Sequence variants of a minibinder against an Ada metal-binding domain protein

The target is a bacterial Ada DNA repair metal-binding domain-containing protein.

Target sequence: MTPAPADSARVPEQRPHTLIGADGVPYRSAAPGRLGGHRGMRLYGRLDCPSALRAIARGHYVKHRVFFTDEATAIAAGYRPCAVCLPGKYALWKADRENTTTP

Starting binder: NMSDEELFYRFVRQAQRLGERYAAAKDPAEKRRIAREIVRHHREYMRKMGMPLQDEERSVRDLMIILDAEQEGIYERMFGRPFLQ

A model of the two together, with the target as the first chain:
């Protein structure tokens, strides 16, 4: 039998994190997300994004907050990079759209 | 059992309280102190999540730029429709 039950009762959930997969479907994970996103606007970015902090401080965004394991997953799920916290990736994304599609 | 969602909501409650204070403040020094509190709560959340931390003073400066632009009604003109609104 494992150590004292009280210690066992305090063990964190095995997969406490909810992330978005490449198919856009939520799943439970043992590891935290490394990127954040906004489900409604289909944007992804750094977890410390100042625009995200602003939105949260205003009482917005919280119900739309999602997390991704990595950038490849966020892109596969249909999210674009944030222009504020990932400006270089946003510039590349925008340039690719201008070269291959009408704006 | 504290999940990353529970840690996030703890940070959110502090950020919302402080955001209301920031919006009400007129003194630039008070605004900076409040922005630093928001940043420090977020940095605590990030530390507990095992995430790398950005420089605190840069984070405070970047946050104040965004918050002040919003209060002045020029946020969308300066940034378009940027991340996470």
């Amino acid at each position: 039998m494992t150590p004292a039950p009280a210690d066992s009762a305090r063990v964190p959930e095995q997969r406490p994190h909810t992330l978005i997969g490449a198919d856009g479907v939520p799943y439970r994970s043992a590891a935290p997300g490394r990127l954040g996103g906004h489900r409604g606007m289909r944007l992804y970015g750094r977890l410390d994004c100042p625009s995200a902090l602003r939105a949260i401080a205003r009482g917005h965004y919280v119900k739309h907050r999602v997390f991704f394991t990595d950038e490849a997953t966020a892109i596969a799920a249909g999210y674009r990079p944030c222009a504020v916290c990932l400006p270089g990736k946003y510039a590349l994304w925008k340039a690719d759209r201008e070269n291959t599609t009408t704006p | 059992n504290m999940s990353d969602e529970e840690l996030f909501y703890r940070f959110v409650r502090q950020a919302q309280r402080l955001g209301e204070r920031y919006a009400a403040a007129k003194d630039p020094a008070e605004k900076r102190r409040i922005a630093r509190e928001i940043v420090r709560h977020h940095r605590e959340y990030m530390r507990k999540m095992g995430m790398p931390l950005q420089d605190e003073e840069r984070s405070v400066r970047d946050l104040m730029i965004i918050l002040d632009a919003e209060q002045e009604g020029i946020y969308e003109r300066m940034f378009g429709r940027p991340f996470l609104q």

All structures and binding effects described here are computed predictions, not measurements.

The first variant is G19→M + M46→R, in binder helices 1 and 2. The starting design, our initial reference, has no reliably placed binding mode, so neither residue has contacts to read. The variant underperforms in silico. It too lacks a dependable pose, leaving the cause open.

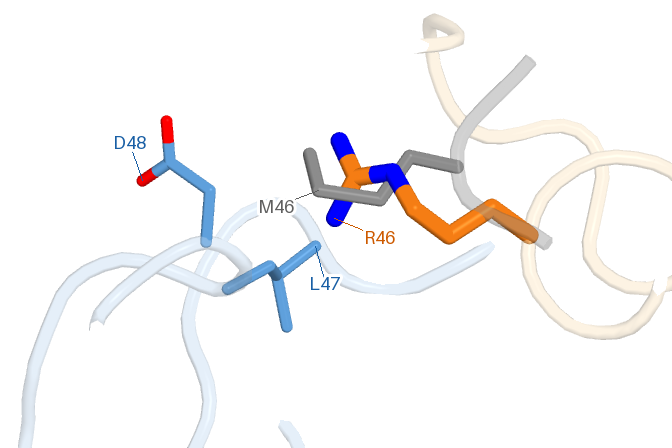
Binder M46→R near target L47 and D48, with the old side chain gray, the new one orange and target residues blue. Throughout, dashed lines are the polar contacts of just the one model drawn; the text counts only contacts that most of the models share.

Next is D62→E + R81→H, in helix 3 and the C-terminal loop, again with no known contacts beforehand. Predicted affinity rises sharply, and this becomes the reference. E62 forms a salt bridge with target R46 and rests against target P50, while H81 just grazes target A83 and V84. Glutamate's extra methylene plausibly brings its charge within reach of the arginine, although the two mutations are not separated.

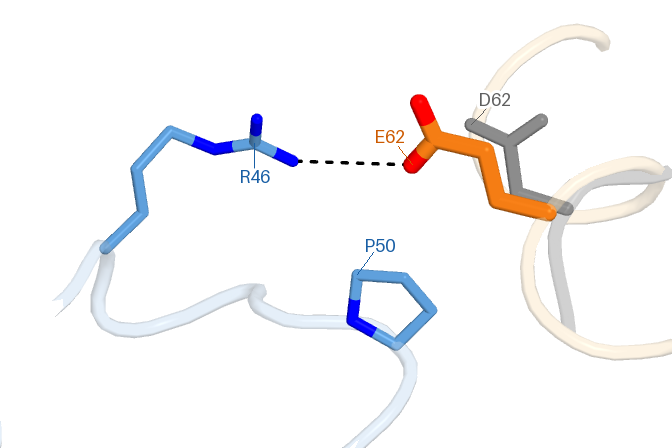
Binder D62→E with target R46 and P50.

E70→D + Q71→D alters helix 3, where E70 lies against target R54 and R58 and pairs with both charges. Q71 has no regular partner. The modelled interface deteriorates badly, and the binder can no longer be placed with confidence. A shorter acid may fit the arginines less well, or adjacent aspartates may weaken the helix.

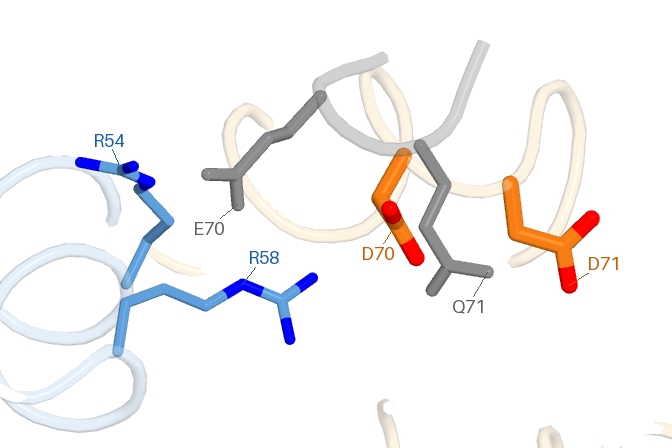
Binder E70→D + Q71→D, overlaid on the reference pose, with target R54 and R58.

In F11→Y + R58→E + E62→D, binder F11 starts against target I56, binder R58 sits near the like-charged target R46, and E62 bridges to that arginine. Predicted affinity falls steeply. No reliable pose remains, even with the apparent repulsion removed. Losing E62 is a reasonable suspect, since every design with D62 so far lacks a clear pose.

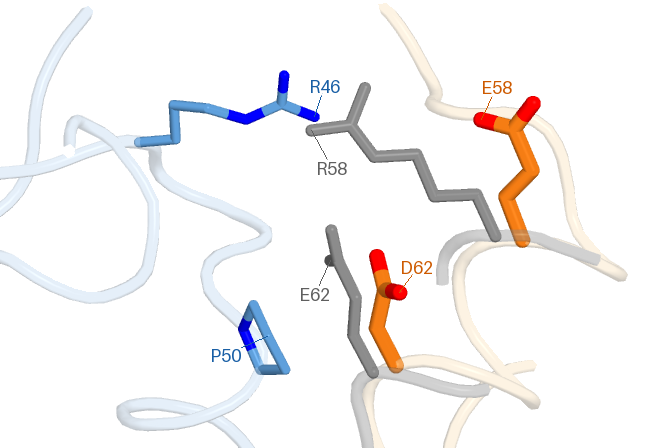
Binder E62→D + R58→E with target R46 and P50.

H81→S + L84→V changes the C-terminal loop. H81 makes only glancing contact, whereas L84 nestles among target H38, M41, S51, A52 and Y61 and has a backbone hydrogen bond with target R54. This variant underperforms heavily in silico. Neither new residue holds a contact, and binder Q85 loses its backbone hydrogen bond to target Y61. Valine is probably too short to anchor the tail in that pocket.

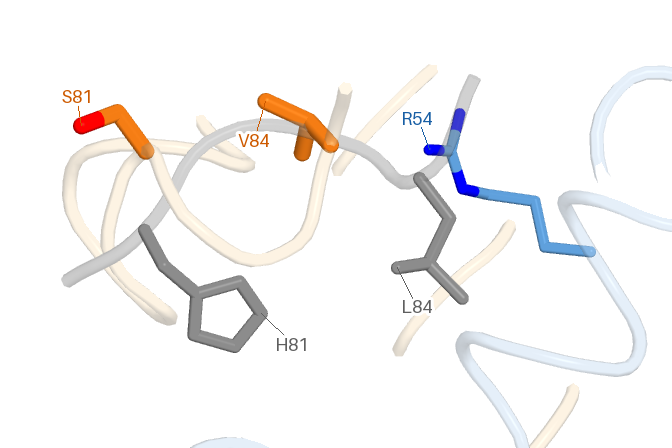
Binder L84→V + H81→S with target R54, the old binder overlaid on the new pose.

With M2→L + Q16→M + I66→V, the outgoing M2 has no lasting contact, Q16 in helix 1 touches target G59, and I66 in helix 3 touches target P50 and R54. The modelled interface improves, and all three mutations carry forward. M16 and V66 keep the same partners and L2 stays free, so the contacts do not explain the gain.

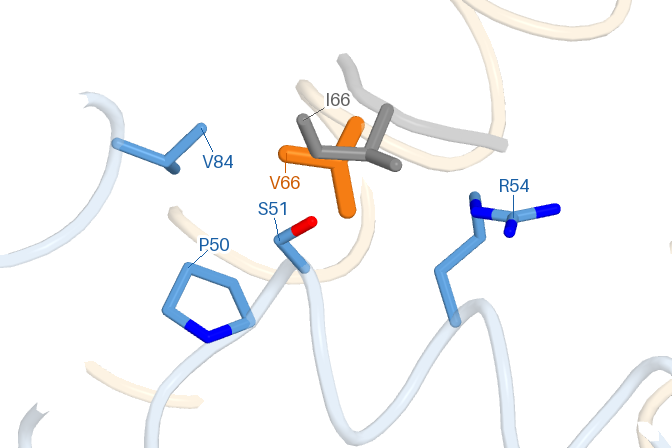
Binder I66→V with target P50, S51, R54 and V84.

Q54→K + V66→N replaces a loop glutamine lying against target D48 and the valine on target P50 and R54. The result is a large fall in predicted affinity. K54 still touches target D48 but forms no salt bridge, and N66 keeps the valine's partners while adding target S51. A polar amide may be costly to bury against proline, even when contacts persist.

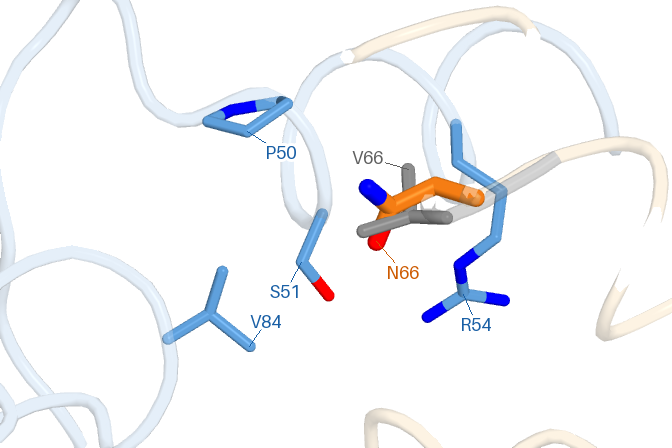
Binder V66→N with target P50, S51, R54 and V84.

Y9→K + H81→R acts on a helix 1 tyrosine touching target V62 and the histidine now resting on target A83. The variant underperforms the reference in silico. Neither replacement keeps a steady contact, suggesting that flexible cationic chains suit these small nonpolar partners less well than rings do.

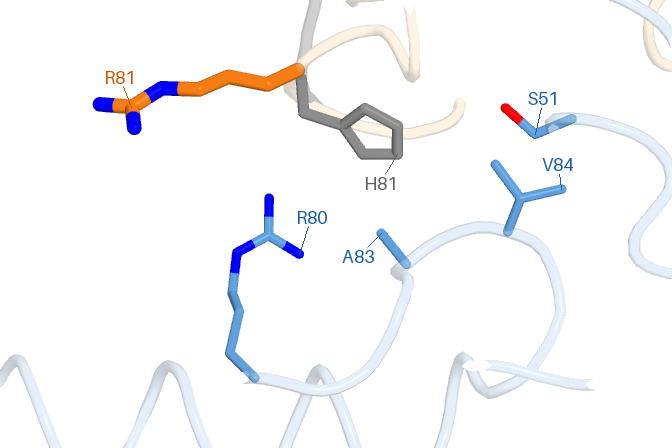
Binder H81→R with target S51, R80, A83 and V84.

E70→P + F79→L + G80→D changes the glutamate bridging target R54 and R58, a helix 4 phenylalanine on target V84, and a loop glycine brushing target Y90. Here the modelled interface deteriorates severely. The binder shifts, L79 meets target A83 and Y90, and P70 and D80 have no stable partners. Proline removes both salt bridges and probably distorts helix 3, though the other mutations may contribute.

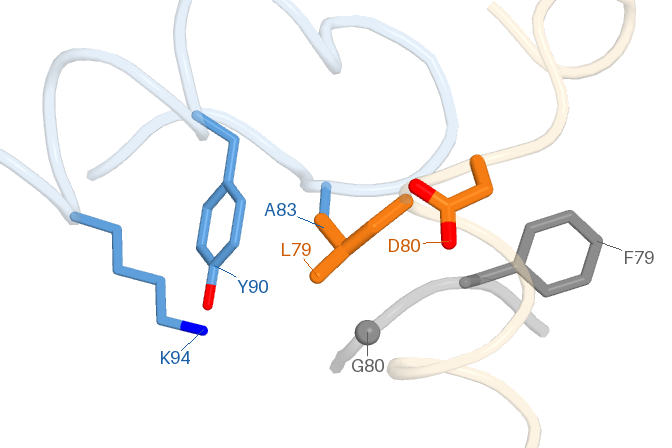
Binder F79→L + G80→D with target A83, Y90 and K94, the old binder overlaid on the new pose.

In M16→V + M51→V + V66→I, M16 begins on target G59, loop residue M51 spans target P32, L47 and F67, and V66 sits on target P50 and R54. Predicted affinity falls. V16 moves to target A57, I66 adds target V84, and V51 retains only target P32. Methionine's reach across that hydrophobic patch may be what is missing.

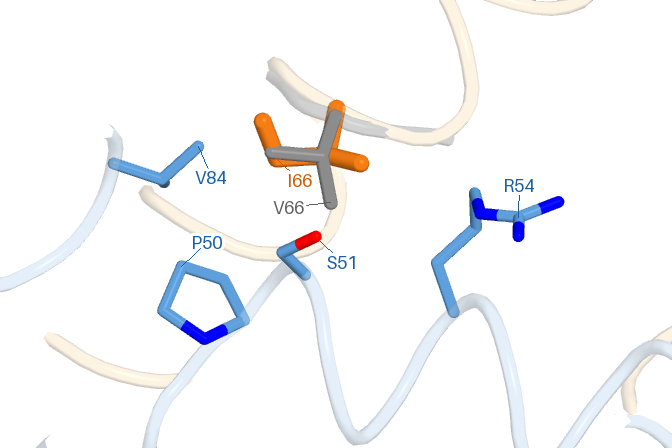
Binder V66→I with target P50, S51, R54 and V84.

N1→R + G50→S involves the unengaged N-terminus and a loop glycine that skims target P32. In silico, it underperforms by a wide margin. Neither new side chain settles on the target, and binder M51 loses target F67. Glycine may permit a turn that positions M51, but the contacts alone hardly explain so large an effect.

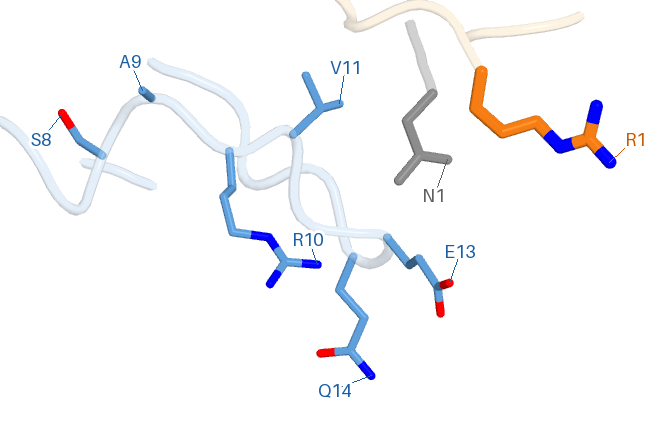
Binder N1→R with target S8, A9, R10, V11, E13 and Q14.

V12→R + R58→A replaces the helix 1 valine on target I56 and V62, along with the binder arginine near target R46. Predicted affinity drops far below that of the reference. The pose shifts, with R12 lying against target A57 and hydrogen bonding to its backbone, while binder F8, Y9 and M16 each lose a contact. Arginine is likely too large and polar for the valine's site.

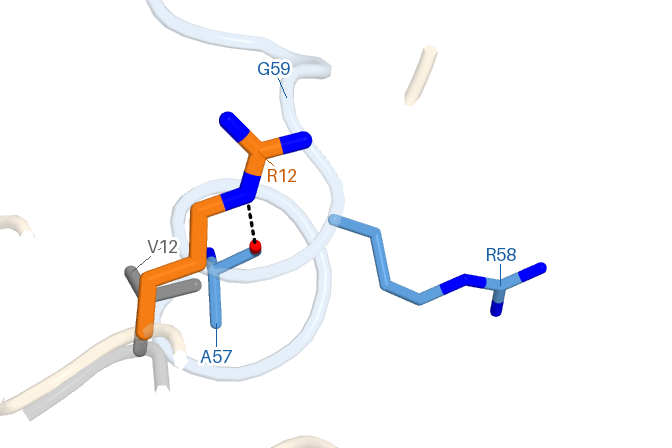
Binder V12→R with target A57, R58 and G59, the old binder overlaid on the new pose.

For M49→W + Q54→R, the helix 2 methionine lightly contacts target H17 and P32, and the glutamine lies against target D48. The modelled interface deteriorates greatly, leaving no trustworthy pose. Tryptophan may crowd this edge, but Q54 has now been made cationic in two unfavorable variants, so either mutation could be responsible.

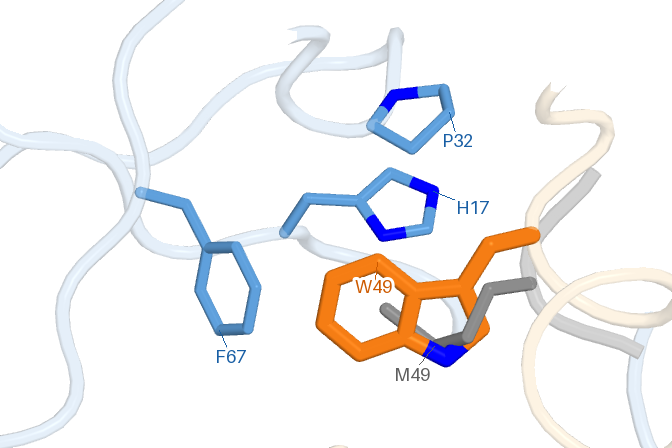
Binder M49→W, overlaid on the reference pose, with target H17, P32 and F67.

F11→L + M16→Q changes helix 1, where F11 touches target L53 and I56 and M16 touches target G59. Predicted affinity rises, making this the reference. L11 keeps target I56, and the restored Q16 contacts target R58 and G59. Binder F8, V12 and A15 gain target Y61, G59 and I56 respectively, while Y9 leaves target V62. The smaller leucine may let the helix settle closer, though glutamine could share the credit.

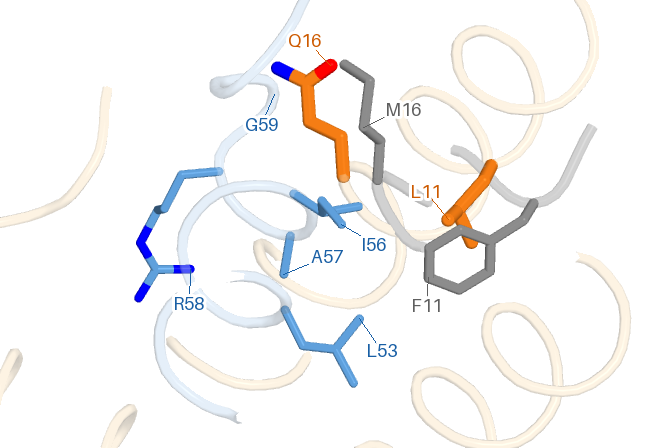
Binder M16→Q + F11→L with target L53, I56, A57, R58 and G59.

L63→M + E70→D returns to helix 3, with L63 on target L53 and E70 paired with target R54 and R58. The variant strongly underperforms in silico. D70 keeps both salt bridges, but M63 moves to target P50, and binder F8, L11 and V12 lose target Y61, I56 and G59 respectively. Holding the arginines with a shorter acid may pull other packing out of place, or methionine may disturb it.

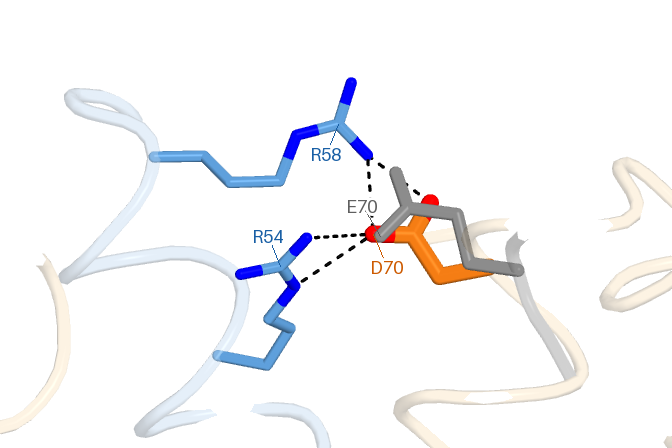
Binder E70→D with target R54 and R58.

V12→Y + L63→I replaces the valine nested among target I56, G59 and V62 and the leucine on target L53. A steep fall in predicted affinity follows. Y12 touches target A57 instead, I63 switches to target P50, and binder L11 and A15 both lose target I56. As with arginine, bulk at position 12 seems to displace helix 1, although I63 may also matter.

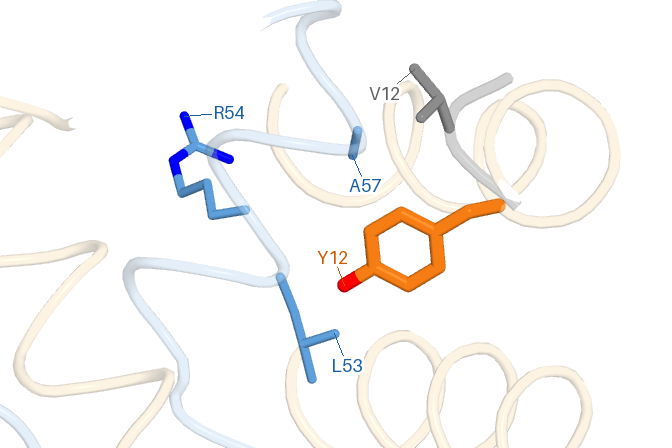
Binder V12→Y with target L53, R54 and A57, the old binder overlaid on the new pose.

The best design overall carries M2→L + F11→L + D62→E + I66→V + R81→H. It far outperforms the start in silico and has a confidently modelled interface.

Final binder: NLSDEELFYRLVRQAQRLGERYAAAKDPAEKRRIAREIVRHHREYMRKMGMPLQDEERSVRELMIVLDAEQEGIYERMFGHPFLQ

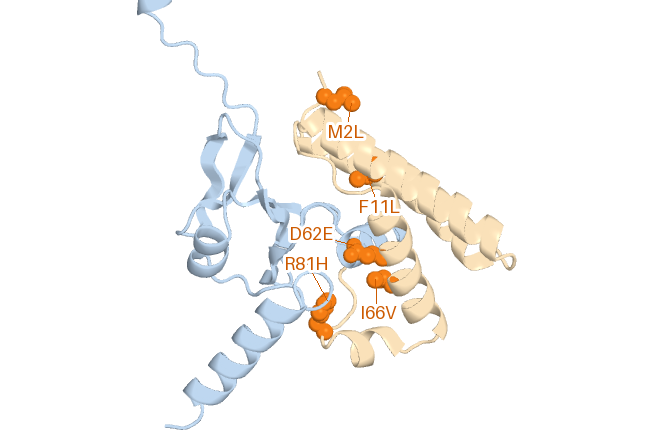
The final complex, with the target pale blue, the binder pale orange and side chains that differ from the start as orange spheres.

The predictions favor a binder that pairs acids with this target's arginines and fits closely around the nonpolar surface nearby. Because the mutations come in groups, each preference is an inference. On helix 3, that means glutamate at 62 for target R46 and at 70 for target R54 and R58, leucine at 63 for target L53, and a compact nonpolar residue at 66 for target P50. Helix 1 does best with F8 and the modestly sized L11, V12 and A15 around target I56. In the binder's loops, the models favor G50, a long hydrophobic M51 reaching target L47 and F67, a neutral Q54, histidine at 81, and L84 filling the pocket by target M41 and Y61.

The predictions argue against aspartate at binder positions 62 or 70, proline in helix 3, bulk at 12 or 49, a polar residue at 66, shorter side chains at 51 or 84, and added positive charge at 9, 54 or 81.